Review of antibody Fv variants against a Bdellovibrionales TUDOR domain protein

The target is the hypervirulence associated protein TUDOR domain-containing protein from Bdellovibrionales.

Target sequence: MKPFKVHDKVQWQWLGRAIVGTVEEVYLESVTRIIKGKSITRHGSPEKPAYLVKSEAGNEALKLHTELQPHKKSKSPFKIFSDE

Starting Fv, numbered sequentially along each chain: VH: QVQLVQSGAEVKKPGSSVKVSCKASGYRAIYFQLHWVRQAPGQGLEWMGWILMGLDQAQYNEKFKGRVTITADKSTSTAYMELSSLRSEDTAVYYCARRGNTFDYWGQGTTVTVSS VL: DIQMTQSPSSLSASVGDRVTITCKASQNIYRQLAWYQQKPGKAPKSLISSASTLQSGVPSRFSGSGSGTDFTLTISSLQPEDFATYFCQQYFSTSPTFGQGTKVEIK

Predicted structure:
């Protein structure tokens, strides 16, 4: 799967729920960030980048490439006219 | 022996553009964000943006979005920062810096003088 | 953006003095705070990361403390080579910001 770019819409699983958000930063090496007061480390690489993502609610997470999926916007123009 | 070597000083007219280069050596440059930070005379440091050469992705400080473009040539491990529509307030020393956890290595700086 | 405010803007001190510089963040940045030293005509040099971790080769007279919003850089016994401007920097957000700097002048 092609690496995500800053500003890409993505989704991930959290507590059994799909969370939609945006890529804020990309890392090709190990990264440590403070997320909700906790020090979180992910070992990014060129083959498996790490990403800082922000949900629509403003919550941050640090995810590896394998934990993310592209998010298809539900308001796509062709989906709006699906009953035509 | 991480090194960041920048292009030389520039004197520019208002309304023109400047493009500063930063050649990285001594590490795997494509794996690290390379940041641009400027410093006006007698002033503090101002973050402009970064590029991740390995993915050709950049992020910008919103204050400069629309005027700054950060690019790279992976084959030479060289990043470029171009600032357009120059004004006298853009007179500054422009630094590139590698990000580990912090900015652990800096280029020597490039003085850009914008005068009419 | 997270604003970083340093105090004082400048100070004069004698060799051997204890020097304290403060840095205040506009919101909680936990310990994601770095200190840099910059001498005239030179690029900044990293001194401290994570609020209190000395970088390799930095003399032990330098120390950092604090968490949350209030941070301190201390030089326990000022030396002539410590004449410089000092900057704090937050790297908690994706848009790093710097304090305005504190110029330390040796009497």
């Amino acid at each position: 799967m092609k690496p995500f770019k800053v500003h890409d819409k993505v989704q991930w699983q959290w507590l059994g729920r799909a969370i939609v958000g945006t890529v804020e930063e990309v890392y090709l090496e190990s990264v440590t960030r403070i997320i909700k007061g906790k020090s979180i480390t992910r070992h990014g690489s060129p083959e498996k980048p790490a990403y800082l993502v922000k949900s629509e609610a403003g919550n941050e997470a640090l995810k590896l490439h394998t934990e993310l999926q592209p998010h298809k916007k539900s308001k796509s123009p062709f989906k709006i006219f699906s009953d035509e | 022996q991480v090194q960041l070597v920048q292009s030389g000083a520039e004197v520019k007219k208002p309304g023109s553009s400047v493009k500063v280069s930063c050649k990285a050596s001594g590490y795997r440059a494509i794996y690290f964000q390379l940041h641009w930070v400027r410093q006006a005379p007698g002033q503090g440091l101002e973050w402009m943006g970064w590029i991740l050469m390995g993915l050709d992705q950049a992020q910008y400080n919103e204050k400069f979005k629309g005027r700054v473009t950060i690019t790279a040539d992976k084959s030479t491990s060289t990043a470029y920062m171009e600032l357009s529509s120059l004004r006298s307030e853009d007179t500054a020393v422009y630094y590139c810096a590698r990000r580990g956890n912090t900015f652990d290595y800096w280029g020597q700086g490039t003085t850009v003088t914008v005068s009419s | 953006d997270i604003q970083m405010t340093q105090s004082p803007s400048s100070l004069s001190a004698s060799v051997g003095d204890r020097v304290t510089i403060t840095c205040k963040a506009s919101q909680n940045i936990y310990r994601q705070l770095a200190w840099y030293q910059q001498k005239p005509g030179k690029a900044p040099k990293s001194l401290i990361s994570s609020a209190s971790t000395l970088q390799s080769g930095v003399p032990s007279r330098f120390s950092g403390s604090g968490s949350g919003t209030d941070f301190t850089l201390t030089i326990s016994s000022l030396q002539p080579e410590d004449f410089a401007t000092y900057f704090c920097q937050q790297y908690f957000s994706t848009s790093p910001t710097f304090g305005q700097g504190t110029k330390v002048e040796i009497k």

Every structure and binding outcome described here comes from prediction, and none has been measured.

1. VH G54L leaves predicted affinity about the same. Gly54 in CDR-H2 only grazes target Leu28, whereas leucine packs against it. The hydrophobic pairing is chemically reasonable but brings no evident benefit, so the starting design remains the current lead.

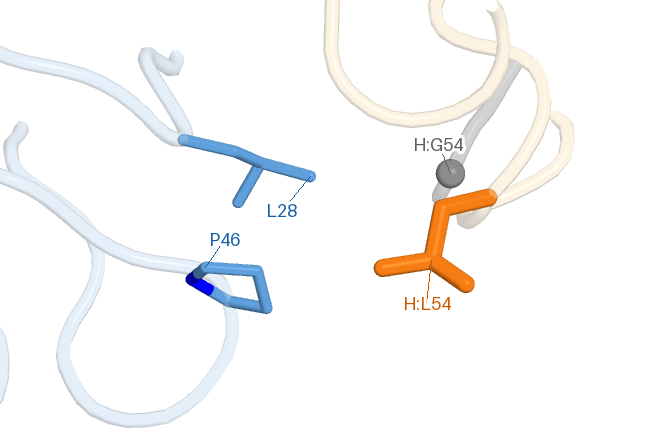
VH G54L beside target Leu28 and Pro46, with the old side chain in gray, the new one in orange and target residues in blue. Dashes in these pictures mark polar contacts in a single prediction; the text follows the consensus of the predictions, so the two can differ.

2. VH Y31H + VL S93H is predicted to impair binding. In the current lead, VH Tyr31 rests on target Pro46 and VL Ser93 lies at the edge of target Arg33. The variant has no reliable modelled pose. Histidine may offer proline less packing surface or sit poorly beside arginine, but these effects cannot be separated, and neither replacement is kept.

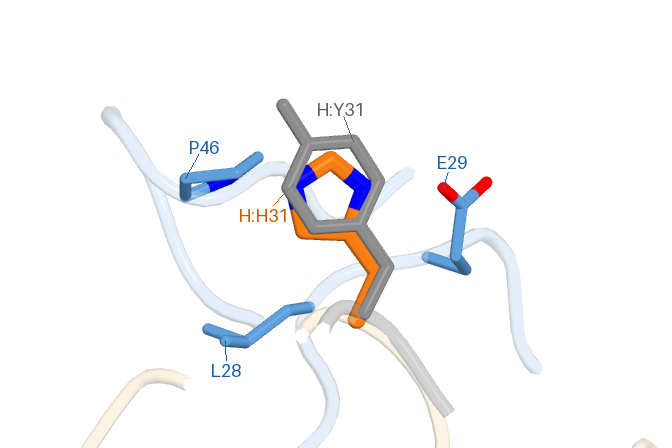
VH Y31H with target Leu28, Glu29 and Pro46.

3. With VH Y31K + L55W, predicted affinity is lower. The replacements remove the aromatic ring lying against target Pro46 and enlarge the side chain that meets target Pro3 and Leu28. Lost ring packing or crowding could be responsible, though the complex is too uncertain to show new contacts. The current lead stands.

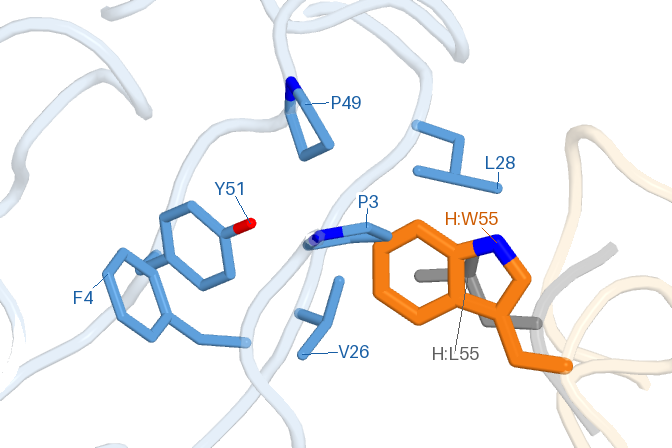
VH L55W among target Pro3, Phe4, Val26 and Leu28.

4. VH G100H is predicted to boost binding greatly. Glycine at this CDR-H3 position has no consistent target contact, while histidine forms a hydrogen bond with target Glu29. Elsewhere, VH Gln59 gains packing against target Val6, and VH Asn101 a hydrogen bond to the backbone of target Thr32. A polar side chain probably helps by reaching the target, and replacing glycine may also steady the loop. This variant becomes the current lead.

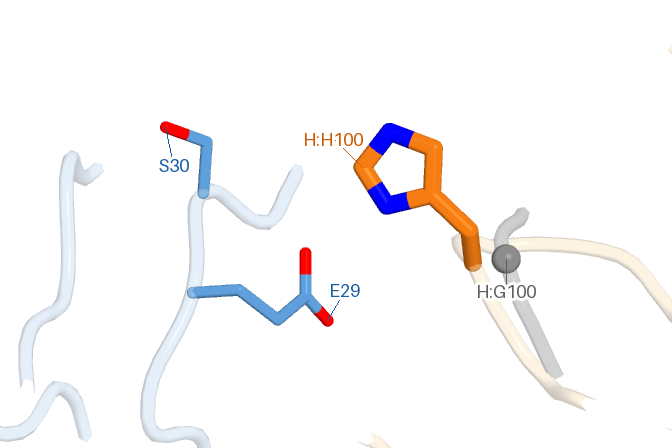
VH G100H near target Glu29 and Ser30.

5. Predicted affinity decreases sharply with VH L52F + Q59G, and the pair is dropped. In the current lead, VH Leu52 nestles against target Val26 and Leu28, and VH Gln59 against target Val6. The variant cannot be placed with confidence. Phenylalanine may fit the leucine's site poorly, while glycine removes a contacting side chain and may loosen CDR-H2.

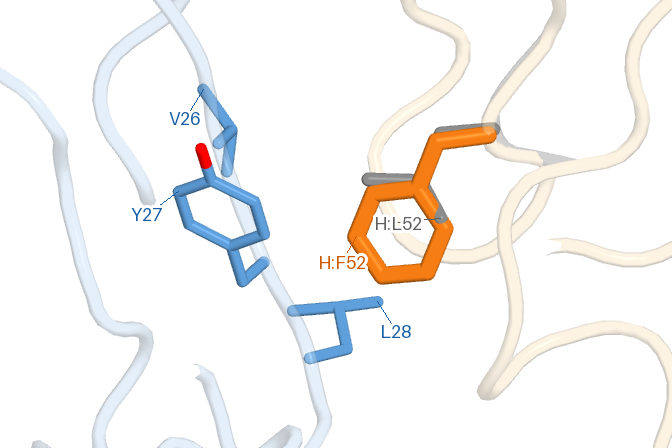
VH L52F laid onto the earlier design's pose, with target Val26, Tyr27 and Leu28.

6. VH Y31R + VL F92M is expected to be a stronger binder and becomes the current lead. VH Tyr31 touches target Leu28 and Pro46, and arginine retains only the Pro46 contact. VL Met92 keeps the hydrogen bond to target Arg33 that phenylalanine makes through its backbone. VH Gln33 gains packing and a hydrogen bond with target Glu25. Arginine may suit this acidic neighborhood, but it forms no salt bridge here, and neither replacement can be credited alone.

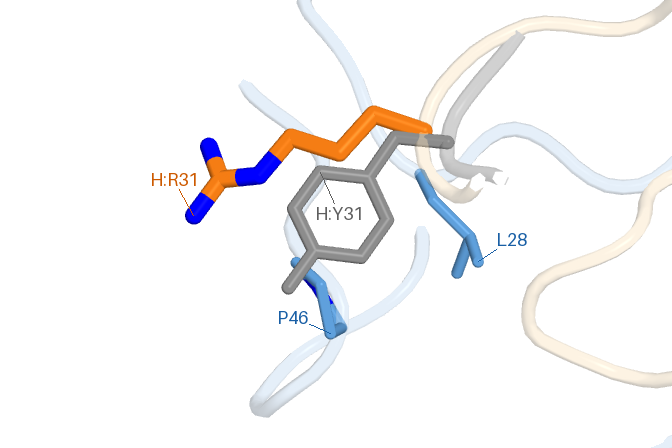
VH Y31R alongside target Leu28 and Pro46.

7. For VH L52F + L55Y + VL M92I, predicted affinity is much lower. The VH leucines cover target Pro3, Val26 and Leu28 in the current lead, and the VL Met92 backbone bonds to target Arg33. No dependable pose emerges for the variant, which is set aside. Phe52 also appears in variant 5, suggesting that a ring fits poorly there, although it is accompanied by other replacements both times.

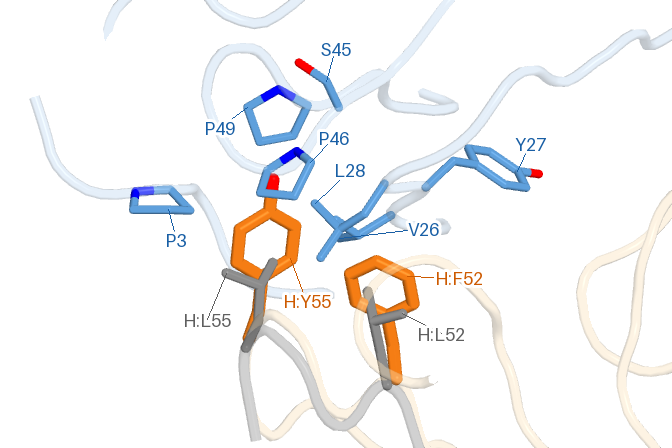
VH L52F + L55Y superimposed on the earlier design's pose, with target Pro3, Val26, Leu28 and Pro46.

8. VH F32R + L55M is predicted to diminish binding. Arg32 keeps phenylalanine's packing against target Glu29 and adds a salt bridge, while Met55 reaches target Lys5 and Val26 as well as Pro3 and Leu28. VH Gln57 gains contact with target Val6 but loses its hydrogen bond to the target Phe4 backbone. VH Gln33 loses its packing with target Glu25 and its bond to the target Val26 backbone. The local gains may come at the expense of the surrounding fit, and the pair is not kept.

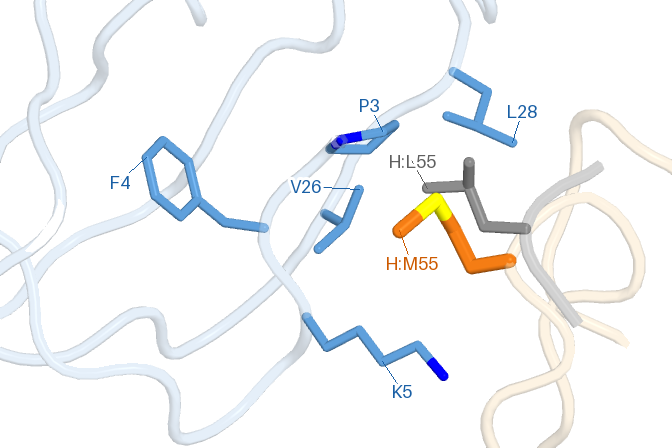
VH L55M with target Pro3, Lys5, Val26 and Leu28.

9. VH I30L + VL S93P is expected to be a weaker binder. Either side chain at VH position 30 only brushes target Leu28. VL Pro93 packs against target Arg33 and Leu52, where serine merely skirts Arg33, and VH Arg31 now meets target Glu29. However, VH Gln33 loses the same contacts as in variant 8, and VH Gln57 loses its bond to the target Val6 backbone. The added packing apparently fails to compensate, so the current lead stays.

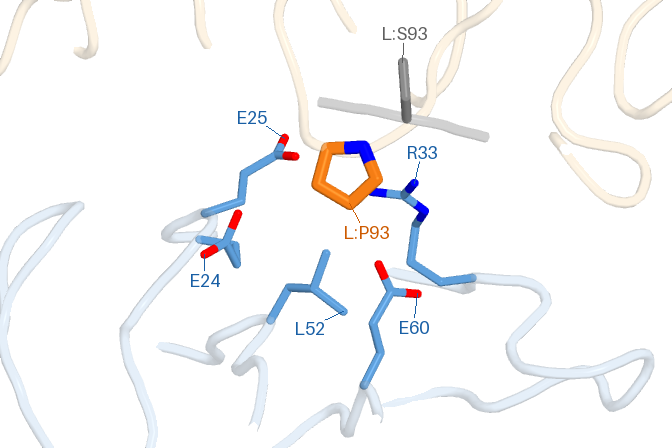
VL S93P facing target Arg33, Leu52 and Glu60.

10. With VH G54I + Q57W + R99H, predicted affinity decreases steeply, and the variant is discarded. In the current lead, VH Gly54 hardly reaches target Leu28, but VH Gln57 lies along target Lys5 and bonds to the backbone of target Phe4 and Val6. VH Arg99 forms a salt bridge with target Glu25. The new pose is unresolved. Tryptophan cannot both donate and accept hydrogen bonds as an amide does, and histidine is mostly neutral, so lost polar anchoring is a plausible cause.

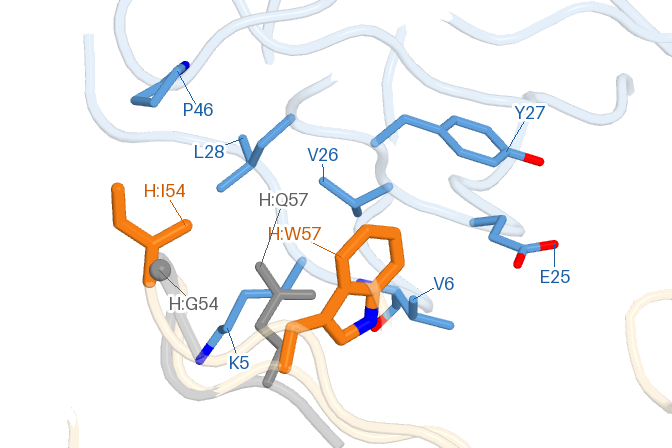
VH G54I + Q57W laid onto the earlier design's pose, with target Lys5, Val6, Val26 and Leu28.

11. VH R99Y + VL Y91G + S93T is predicted to impair binding and is not carried forward. VH Tyr99 gives up the salt bridge to target Glu25 and finds no stable partner, while both VL positions remain marginal to target Arg33. VH Arg31 gains a salt bridge with target Glu29, VH His100 switches from Glu29 to the target Ser30 backbone, and VH Gln33 stops packing against Glu25. Losing the positive charge opposite Glu25 may explain part of the result.

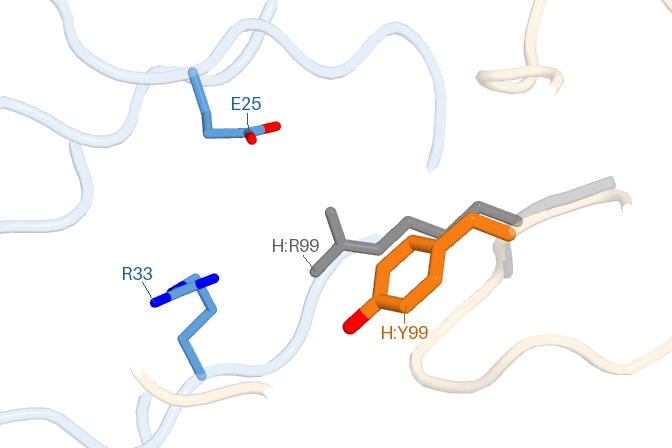
VH R99Y with target Glu25 and Arg33.

12. Predicted affinity is far lower for VH L52M + VL Y91F, leaving the current lead in place. Methionine keeps leucine's contact with target Leu28 but loses Val26, and VH Leu55 moves from target Leu28 to Val26. VH Gln33 again loses its Glu25 packing and Val26 backbone bond on the target. VL Phe91 turns a glancing contact with target Arg33 into a hydrogen bond from its own backbone. Leucine's branched shape may matter at VH position 52, though this pair does not isolate it.

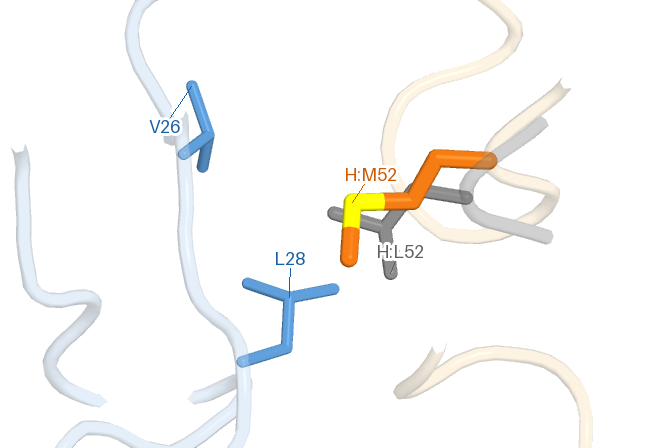
VH L52M against target Val26 and Leu28.

13. VH Q57W + H100K is expected to be a much weaker binder. Trp57 spreads over target Pro3, Phe4, Lys5 and Val26 but lacks glutamine's hydrogen bonds to the target backbone. Lys100 loses histidine's bond to target Glu29 and makes no lasting contact, despite its complementary charge. VH Arg31 pairs with that glutamate instead, and VH Gln33 loses its bond to the target Val26 backbone. Bulk and charge seem poor substitutes for well-placed polar groups, and both replacements are dropped.

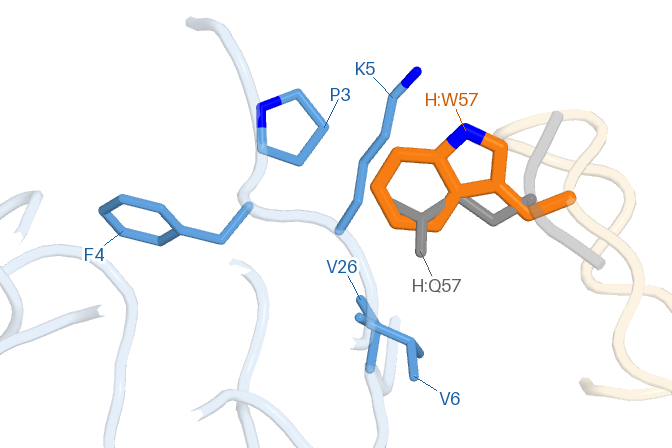
VH Q57W beside target Pro3, Phe4, Lys5, Val6 and Val26.

14. Predicted affinity increases with VH G54Y + N101P, which becomes the current lead. Tyr54 packs against target Leu28 and Pro46, where glycine offers almost nothing. Pro101 trades asparagine's bond to the target Thr32 backbone for packing against target Tyr27 and Arg33. The pose shifts, and VH Arg28 and Arg31 both form salt bridges with target Glu29. VH Leu55 leaves target Leu28, and VH Gln33 loses its hydrogen bonds to target Glu25 and Val26, so those bonds appear dispensable in this pose. New packing and charge pairing probably outweigh the losses, but each replacement's share is unknown.

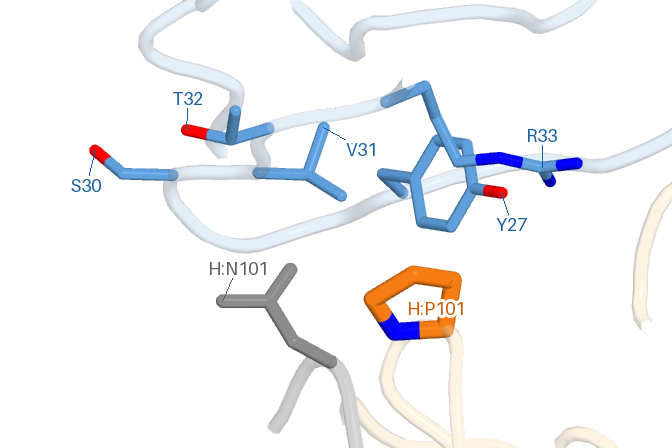
VH N101P with target Tyr27, Thr32 and Arg33.

15. VH H100N + VL Y30N makes little difference to predicted affinity, and the current lead is retained. In the shifted pose, VH His100 touches target Tyr27, Glu29 and Val31 and bonds to the target Ser30 backbone, whereas asparagine has no persistent contact. VL position 30 exchanges packing against target Lys36 for a faint touch on target Glu60. VH Arg99 gains packing with target Glu25, while VH Pro101 leaves target Tyr27. The contacts do not explain why these losses cost so little.

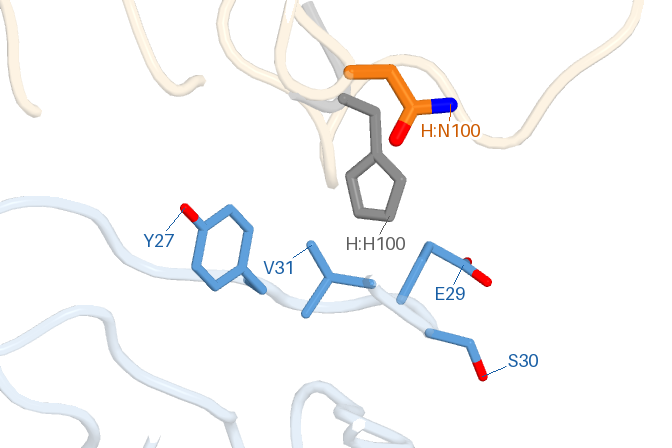
VH H100N near target Tyr27, Glu29, Ser30 and Val31.

16. VH L34M + VL R31L + M92Y is predicted to improve binding, and all three replacements enter the current lead. VL Met92 only skims the target, whereas Tyr92 packs against target Lys54 and Glu60, bonds to Lys54 through its own backbone, and bonds to the target Gly58 backbone. VL Leu31 touches target Ile34 more lightly than arginine does, and VH position 34 has no steady contact either way. VL Gln32 and Thr94 gain packing with target Glu60 and His7, respectively, while VL Tyr30 leaves target Lys36 and VL Tyr91 loses its bond to target Arg33. Tyrosine's ring and hydroxyl plausibly suit this polar patch, but its contribution is not isolated.

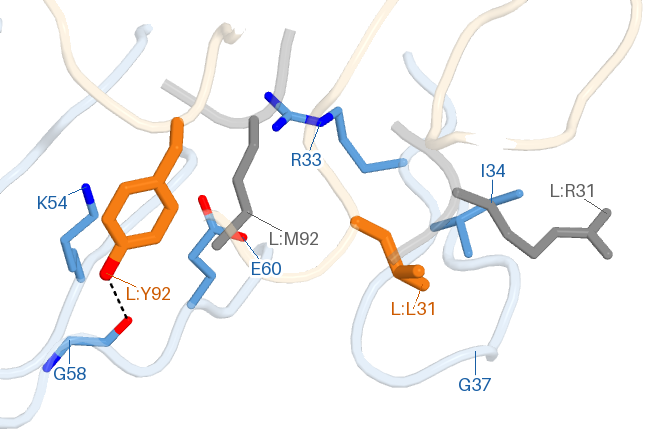
VL R31L + M92Y with target Ile34, Gly37, Lys54, Gly58 and Glu60.

17. With VH I30T + F32Y, predicted affinity is essentially unchanged. Thr30 just reaches target Leu28, where isoleucine has no regular contact, and Tyr32 lies against target Glu29 as phenylalanine does. The added hydroxyls gain no hydrogen bond to the target, which may explain the neutral result. Neither replacement is adopted.

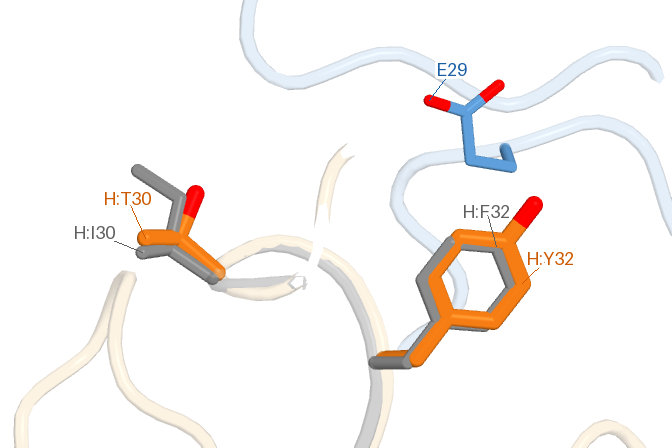
VH I30T + F32Y beside target Glu29.

The best design overall is variant 16, whose predicted affinity is much higher than the starting design's and whose interface is modelled with confidence. Relative to the start, it carries VH Y31R + L34M + G54Y + G100H + N101P and VL R31L + F92Y.

Final Fv: VH: QVQLVQSGAEVKKPGSSVKVSCKASGYRAIRFQMHWVRQAPGQGLEWMGWILMYLDQAQYNEKFKGRVTITADKSTSTAYMELSSLRSEDTAVYYCARRHPTFDYWGQGTTVTVSS VL: DIQMTQSPSSLSASVGDRVTITCKASQNIYLQLAWYQQKPGKAPKSLISSASTLQSGVPSRFSGSGSGTDFTLTISSLQPEDFATYFCQQYYSTSPTFGQGTKVEIK

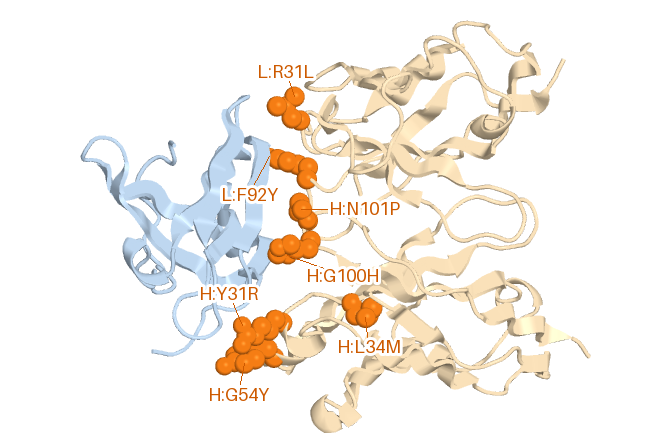
The whole final complex, with the target in pale blue, the binder in pale orange and side chains that differ from the start as orange spheres.

The predictions favor a hydrophobic CDR-H2 over target Pro3, Val6, Val26, Leu28 and Pro46, supplied by VH Trp50, Leu52, Tyr54 and Leu55. Beside these, amides provide hydrogen bonds, from VH Gln57 to the target Val6 backbone and from VH Gln59 to target His7. The target's acidic residues are best met by arginines, with VH Arg99 opposite Glu25 and VH Arg28 and Arg31 opposite Glu29, next to an aromatic residue at VH position 32.

In CDR-H3, histidine in place of VH Gly100 is the only predicted gain traced to a single replacement, although asparagine is tolerated in a later paired variant. VH Pro101 and VL Tyr91 pack against target Arg33. The favored VL surface also pairs Gln32 with target Arg33, Ile34 and Glu60, and places a tyrosine at position 92 against target Lys54, Gly58 and Glu60.

The predictions disfavor variants that replace VH Leu52 or Leu55, put tryptophan at VH position 57, or remove the charge of VH Arg99, with the caution that all of these come from combined replacements. Added contacts alone do not reliably raise predicted affinity. The favored designs keep the CDR-H2 leucines, VH Gln57 and VH Arg99, and extend the interface around them.